# Antibody substitutions at the ALG13 interface

The binder covers a mostly helical surface of tick (Ixodoidea) ALG13, a UDP-N-acetylglucosamine transferase subunit, along with nearby loops and the C-terminal tail. All structures and binding outcomes here are computed predictions, not laboratory measurements.

Target sequence: MKTVFVTVGTTSFDDLIDTIISSDVLNVLKSQGYTKILLQVGKGNTPKVDSYVEPSVESYNFKDSITRDINEASLVISHAGAGSILQALRAGKKLIAVVNESLLSNHQSELASQLHKEGYLLCCTCGELQKTLEEMEPSRLRTFPEANLSRFPQLLDGIMGWSA

Starting antibody Fv: VH: QVQLVQSGAEVKKPGSSVKVSCKASGGSDNNYVLHWVRQAPGQGLEWMGGILTVLDYIDYNQRFKGRVTITADESTSTAYMELSSLRSEDTAVYYCARFDLEYDDEDEGEYWGQGTLVTVSS VL: DIVMTQTPLSLSVTPGQPASISCRSSQSALEFFGHSVFHWYLQKPGQSPQLLIYFVSDRASGVPDRFSGSGSGTDFTLKISRVEAEDVGVYYCMQGSPSTNTFGQGTKLEIK

This is the structural model for those sequences.
């Protein structure tokens, strides 16, 4: 079973959810061999999807933890929240981070952009998601160096200094 | 909305230890940065250390020379700061401050606990 | 050790008048994606501190636009265009540095 896990954390990002379940994106994911899409929609609306669509689509708002869903996924697609990005990368997951264009003044998407530039993930908007999936070459993404965090001292110090 | 509630005031003897808790209601269980900041009576703020929970990454202010231990318990939404080998100059109000690494349209805010007075006297 | 020097240490302002607080650091602030890790905090009487300005010039949620921040390198400034009674308290600058965060000594703002 090849699963896509989609997460928006504790927020809502219905544009992302609607983009994932669009026929164009579902067809791309099906053609890439995905059999299941799990949507963690947070405060967002419950998506309306036919039970016979492929890949199969399941959704929920919240669980006590999303760690199992991340670990079982073959691909993670997340909002561009720094916590969700780091959680997926630490789990060794291939990640697409999607910027919410209503939050462009929020600095958290800048972490997504930097990690994209360094080759650890792909960063896009909802409108770019189909193209990003079609052009993704997962073997070209670098592994996040969990065991060697000393390689990222500026990044970690910057995150620690985001607040007091 | 995240609210932080700290444990109650403590009176300690020199040489002992204190463990202050900071319990969150709301917010992320494991995707946040939490800092401990203290304020001696009539004095300014002093950063003691912080934890980035998703990576289990902890920084400590070197001025405390290993007397500070910061931990977080995801299952109870509670963070802890333990200060050992207490001295009279450790008398202060101890604050937790938390920034959730969630990406939402309402707040890029930082949340502070109410503070915990720790008095060290012989 | 990093030394953060705020001036003035105390400020008494007639309501409606501007106020300016300077902070100088002995070392440059950490850079994070082109942003200096430098913030301003307000501690109102009897309250916990609260974030006021982050990354030099960005206002935290709910902070009125009469507050503005500026600066670079080692020199930073907080300005209040028109001081109101609710602005009383102690203002702290804070700088991020490798493996540590450092607060200034504070500036007490009072109303005349």
């Amino acid at each position: 079973m090849k699963t896509v896990f989609v997460t928006v954390g504790t927020t809502s990002f219905d544009d992302l959810i609607d983009t994932i379940i669009s026929s164009d994106v579902l067809n791309v994911l099906k053609s890439q061999g995905y059999t299941k899409i799990l949507l963690q929609v947070g405060k967002g609306n419950t998506p309306k999807v036919d039970s016979y669509v492929e890949p199969s689509v399941e959704s929920y708002n919240f669980k006590d933890s999303i760690t199992r869903d991340i670990n079982e996924a073959s691909l993670v697609i997340s909002h561009a929240g720094a916590g969700s990005i780091l959680q997926a990368l630490r789990a060794g997951k291939k990640l697409i981070a999607v910027v919410n264009e209503s939050l462009l003044s929020n600095h958290q998407s800048e972490l997504a952009s930097q990690l994209h530039k360094e080759g650890y993930l792909l960063c896009c908007t909802c409108g770019e998601l189909q193209k990003t999936l079609e052009e993704m070459e997962p073997s070209r993404l670098r592994t996040f160096p969990e065991a060697n965090l000393s390689r990222f001292p500026q990044l970690l110090d910057g995150i620690m200094g985001w607040s007091a | 909305q995240v609210q932080l509630v700290q444990s109650g005031a403590e009176v300690k003897k020199p040489g002992s230890s204190v463990k202050v808790s900071c319990k969150a209601s709301g917010g992320s269980d494991n995707n946040y940065v939490l800092h401990w900041v203290r304020q001696a009576p009539g004095q300014g703020l002093e950063w003691m250390g912080g934890i980035l929970t998703v990576l289990d990454y902890i920084d400590y202010n070197q001025r405390f020379k290993g007397r500070v231990t910061i931990t977080a318990d995801e299952s109870t939404s509670t963070a802890y700061m333990e200060l050992s080998s207490l001295r009279s100059e450790d008398t202060a109000v101890y604050y937790c401050a938390r920034f959730d690494l969630e990406y939402d349209d309402e707040d890029e805010g930082e949340y502070w606990g109410q503070g915990t007075l720790v008095t060290v006297s012989s | 050790d990093i030394v953060m020097t705020q001036t003035p240490l105390s400020l008494s302002v007639t309501p409606g008048q501007p106020a300016s607080i300077s902070c100088r650091s002995s070392q440059s602030a950490l850079e994070f994606f082109g942003h200096s890790v430098f913030h301003w905090y307000l501690q109102k009487p009897g309250q916990s501190p609260q974030l006021l300005i982050y990354f030099v010039s960005d206002r935290a949620s709910g902070v009125p636009d009469r507050f503005s921040g500026s600066g670079s390198g080692t020199d930073f400034t907080l300005k209040i265009s028109r001081v109101e009674a609710e602005d009383v308290g102690v203002y702290y600058c804070m700088q991020g540095s490798p493996s540590t965060n450092t607060f200034g000594q504070g500036t007490k703002l009072e109303i005349k």

H: and L: mark the binder's heavy and light chains, each numbered sequentially, while target residues have no prefix. Each trial modifies the working design, the best so far, and is compared with it.

## CDR-H2 and the helix bearing R90

Trial 1 is H:L52Y + H:L55E. H:L52 rests against I159, and H:L55 against L86 and R90. Computed binding goes down sharply. The variant cannot be placed reliably, so its contacts are unknown, but extra bulk and charge plausibly suit this largely nonpolar patch poorly.

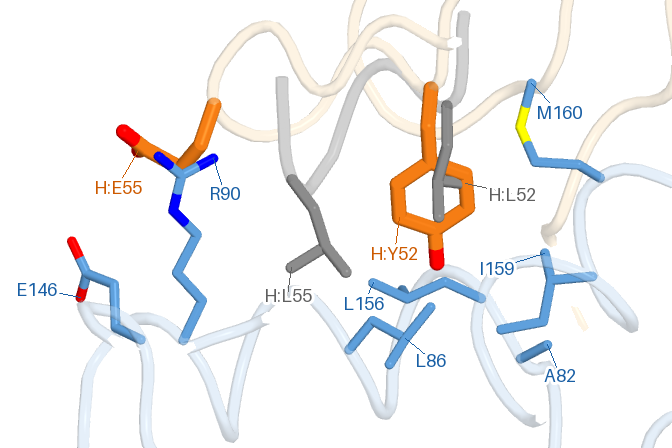
H:L52Y + H:L55E is overlaid on the earlier pose near L86, R90 and I159, with old side chains gray, new ones orange and target residues blue. Only one of the repeated predictions is pictured each time, with dashes for its possible hydrogen bonds; the text follows the consensus of the predictions, so the two can differ.

Trial 2, H:D56Q + H:L101S, replaces an aspartate salt-bridged to R90 and a leucine touching A82, G83 and W162. The calculation disfavors the pair. The glutamine finds no lasting partner, while the serine hydrogen-bonds to G83 and Q108. These bonds probably cannot repay the lost charge pairing and packing.

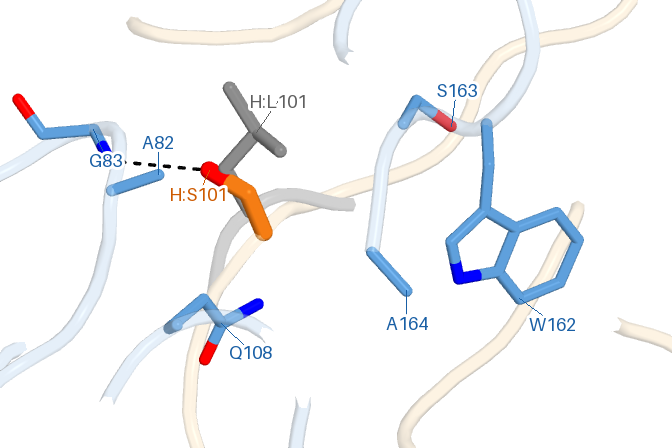
H:L101S is shown with A82, G83, Q108 and W162.

## The light chain, the tail and H107

Trial 3 combines H:D100L + L:N101S. The aspartate grazes Q108, and the asparagine brushes M160, G161, S163 and A164. The pair is expected to enhance affinity and enters the working design. Neither new residue holds a steady contact, though H:E102 gains contacts with H79, G81 and G83. Any benefit seems indirect, and neither substitution can claim it alone.

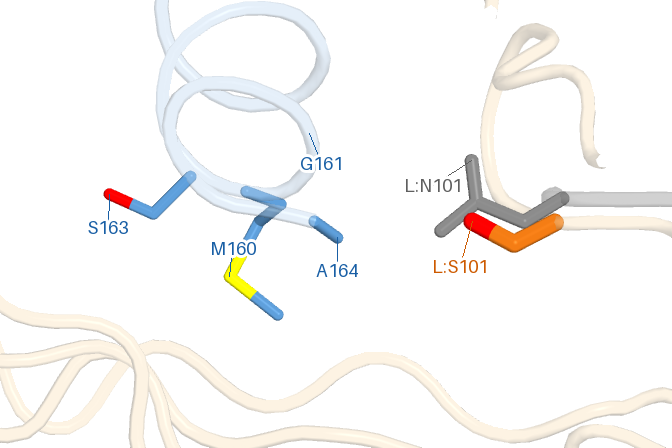
L:N101S is shown beside M160, G161, S163 and A164.

In trial 4, L:H35G + L:S99T, the original histidine lies against H107 and hydrogen-bonds to E110, while the serine's backbone bonds to D157. Computed binding goes down. Neither replacement engages the target consistently, so the loss of these contacts is the likely cost.

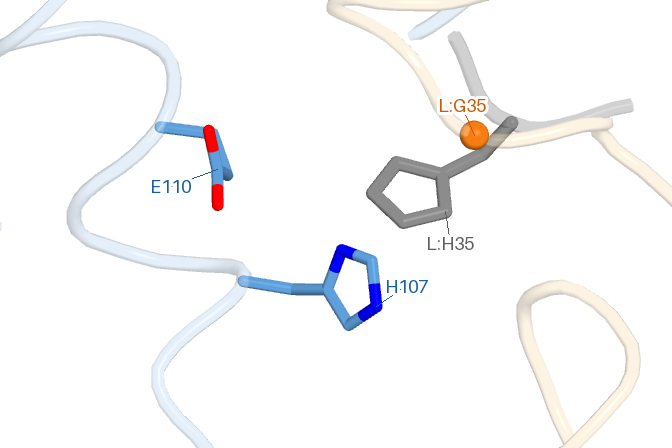
L:H35G is shown with H107 and E110.

Trial 5, L:F55G, removes a ring that leans on W162. Computed binding is about unchanged, and the phenylalanine stays. Glycine scarcely reaches W162, but L:H35 and L:V37 now pack against it, perhaps compensating.

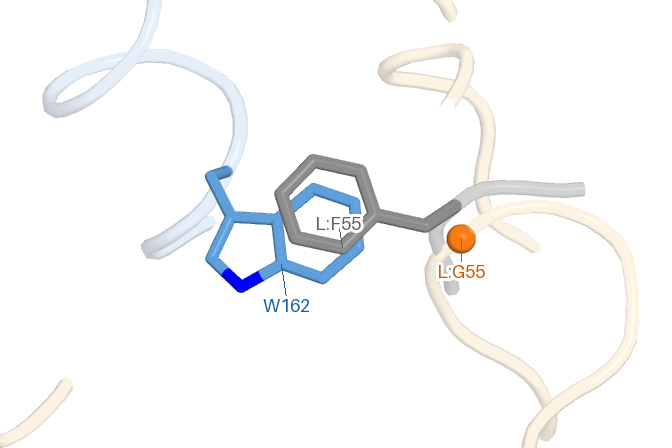
L:F55G is shown next to W162.

## CDR-H3, from G81 to the C terminus

Trial 6 is H:E102D + H:Y103P. The glutamate touches H79 and G81 and hydrogen-bonds to G83 and S84, while the tyrosine skims T11 and Q108. The calculation shows no clear preference, so neither is kept. Aspartate bonds to Q108 and the backbone of A82, G83 and S84. Proline makes little contact, and neighboring H:D104 leaves T11, so gains and losses may cancel.

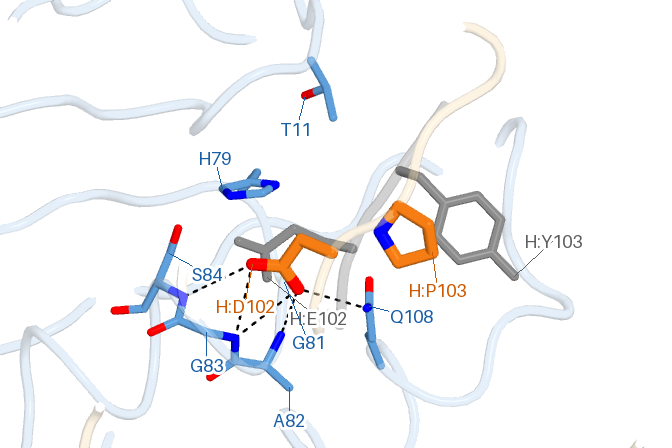
H:E102D + H:Y103P is shown with G81, A82, G83, S84 and Q108.

Trial 7, H:E110R, reverses the charge of a residue that has no stable target contact in the working design. It is favored by the calculation and carried forward. Arginine only brushes W162 and S163, which explains little. A positive charge may help by offsetting the very acidic CDR-H3 near the target's C-terminal carboxylate.

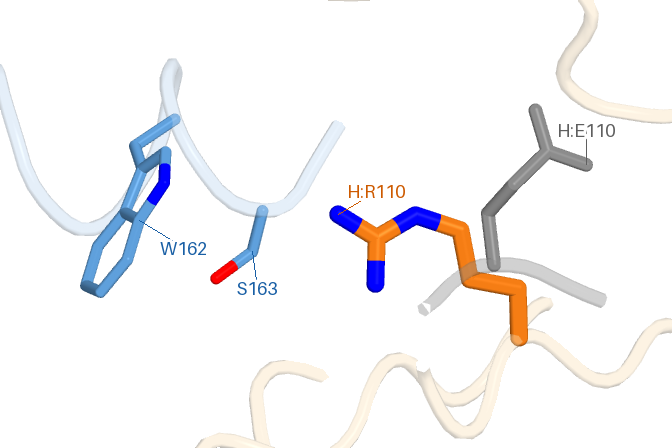
H:E110R is shown near W162 and S163.

## CDR-L1 and the C-terminal helix

Trial 8, L:L30Y + L:H35E, changes a leucine resting on D157 and the histidine bonded to H107 and E110. The pair is expected to reduce affinity. Tyrosine keeps the D157 contact and adds a hydrogen bond to the Q154 backbone. Glutamate still bonds to H107 but sits near E110, making repulsion a plausible cause.

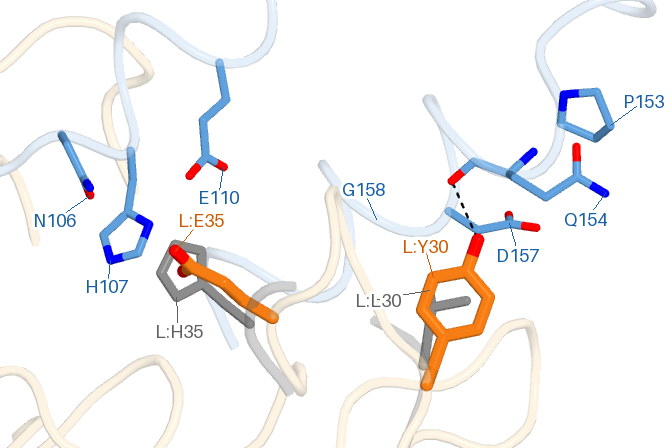
L:L30Y + L:H35E is shown with H107, E110, Q154 and D157.

In trial 9, H:I51D + L:F32I, the original isoleucine hardly meets M160, whereas the phenylalanine covers G158, I159 and W162. The calculation strongly disfavors the variant. The binder shifts, L:I32 only grazes L155, and H:D51 has no steady target partner. Lost aromatic packing could be responsible, as could a charge at a position that probably faces into the antibody.

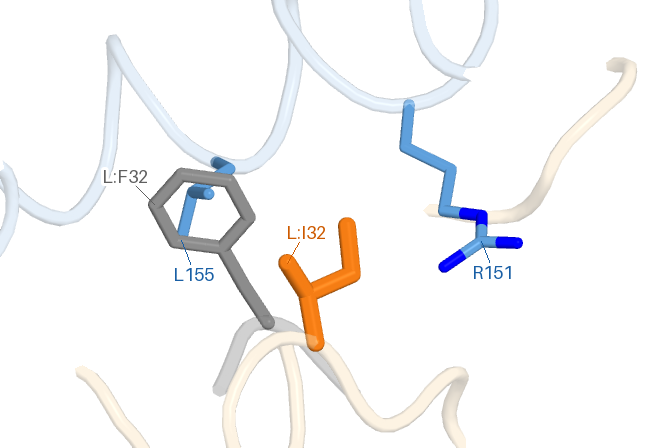
L:F32I is shown near R151 and L155, with the old binder overlaid on the new pose.

## The heavy-chain loops around G83 and the tail

Trial 10 is H:L100D + H:E102D. The leucine has no persistent target contact, and the glutamate now bonds only to S84. Computed binding goes up, and both join the working design. H:D100 stays off the target, while H:D102 nestles against H79, G81 and G83 and hydrogen-bonds to the backbone of A82, G83 and S84. Backbone NH groups at the start of a helix often welcome a carboxylate, and the shorter side chain may fit them better. Still, H:E102D is not tested alone, and it brings no gain alongside H:Y103P.

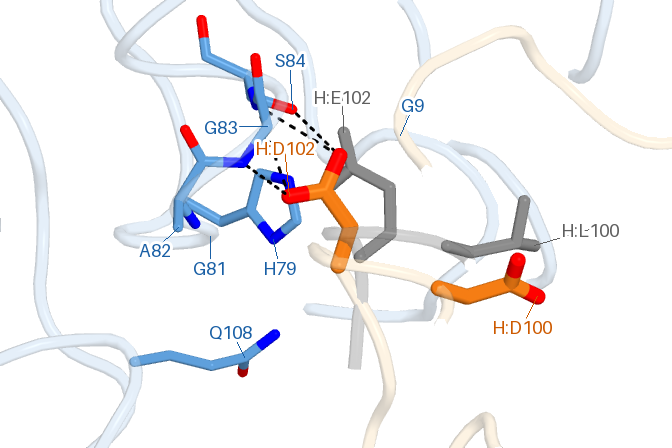
H:L100D + H:E102D is shown with H79, G81, A82, G83 and S84.

Trial 11 makes H:R110D + L:S99G. The arginine by now hydrogen-bonds to the backbone of W162 and S163, and the serine's backbone bonds to D157. This pair is disfavored by the calculation. Aspartate merely skims S163, and glycine lets go of D157. Together with trial 7, this suggests that an acid suits H:110 less well than arginine does.

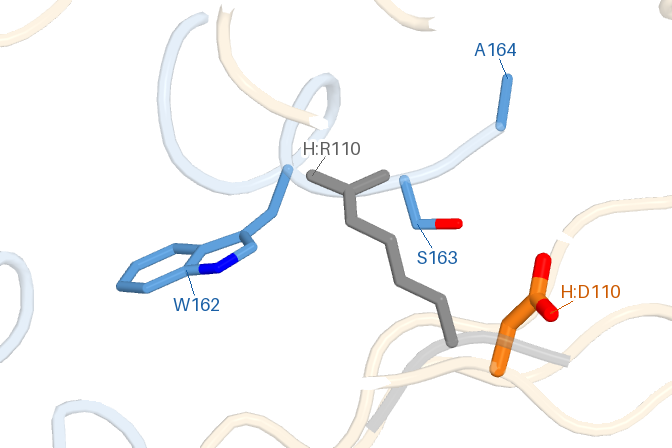
H:R110D is shown with W162, S163 and A164.

Trial 12, H:I51T + H:L101G, alters the isoleucine at the fringe of M160 and the leucine seated on A82 and G83. A large reduction in affinity is expected. Threonine remains marginal, glycine scarcely reaches G83, and the binder moves, breaking the bond from H:N31 to Q87. Lost packing and a floppier loop are plausible causes, although both variants that replace H:I51 shift the pose.

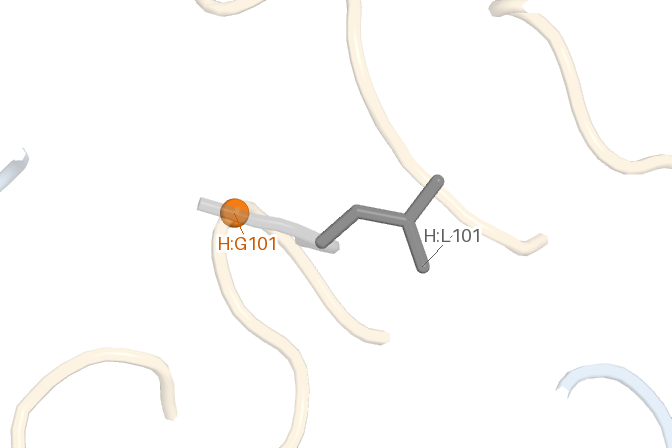
H:L101G is shown with the old binder overlaid on the new pose and no target residue near enough to draw.

Trial 13 is H:V54M + H:D104Q. The valine contacts L86, Q87 and R90, while the aspartate touches T11 and forms a salt bridge with K43. Computed binding goes down steeply. Methionine retains the valine's contacts, but H:L52 loses I159, H:L55 loses L86, and H:D56 loses its bridge to R90. Glutamine turns to H79 and L103. The longer methionine may unsettle CDR-H2, compounding the loss of the K43 pairing.

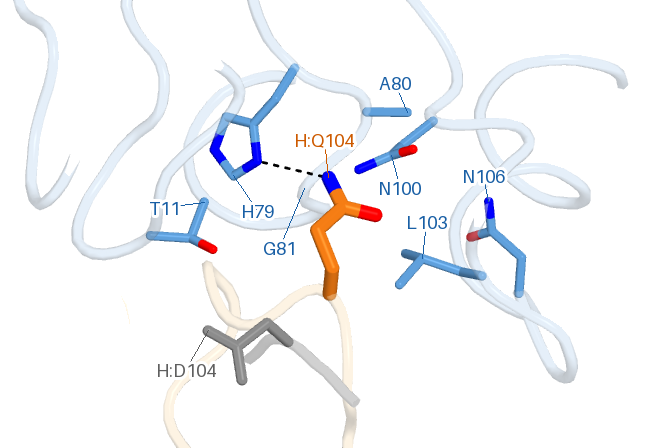
H:D104Q is shown with T11, H79 and L103.

Trial 14, H:Y103Q + L:S99G, replaces a tyrosine lying against Q108 and W162 and the serine bonded to D157. Computed binding holds roughly level, and the working design stands. Glutamine only grazes Q108, while glycine here preserves the backbone bond to D157. Neither original side chain appears essential.

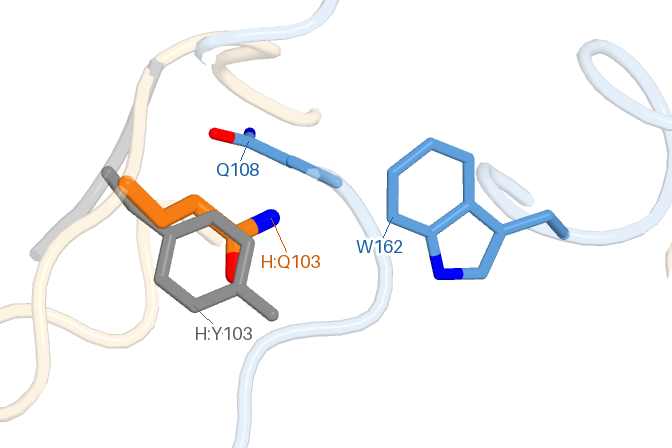
H:Y103Q is shown with Q108 and W162.

## The whole interface

The best design overall comes from trial 10, with computed binding far above that of the start. It carries H:E102D + H:E110R + L:N101S, with H:100 back at its original aspartate.

Final sequence: VH: QVQLVQSGAEVKKPGSSVKVSCKASGGSDNNYVLHWVRQAPGQGLEWMGGILTVLDYIDYNQRFKGRVTITADESTSTAYMELSSLRSEDTAVYYCARFDLDYDDEDEGRYWGQGTLVTVSS VL: DIVMTQTPLSLSVTPGQPASISCRSSQSALEFFGHSVFHWYLQKPGQSPQLLIYFVSDRASGVPDRFSGSGSGTDFTLKISRVEAEDVGVYYCMQGSPSTSTFGQGTKLEIK

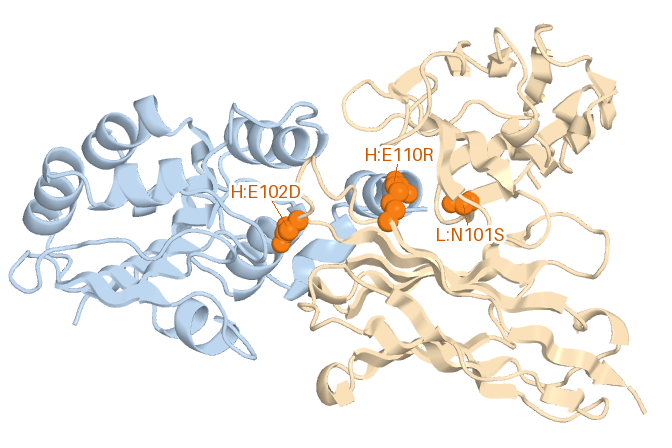
The final complex shows the target in pale blue, the binder in pale orange and side chains differing from the start as orange spheres.

Since most substitutions come in pairs, the preferences of single positions are largely inferred. The predictions favor a short carboxylate at H:102 against the backbone from A82 to S84 and, on the most direct evidence, arginine at H:110 beside the tail. They favor keeping aliphatic side chains at H:51, H:52, H:54, H:55 and H:101, an aromatic ring at L:32, histidine at L:35, and acids at H:56 and H:104 facing R90 and K43. The rings at L:55 and H:103 seem more dispensable. The calculations argue against adding bulk or charge to the nonpolar part of CDR-H2, placing an acid beside the target's E110, and trimming H:L101 or L:H35 to glycine.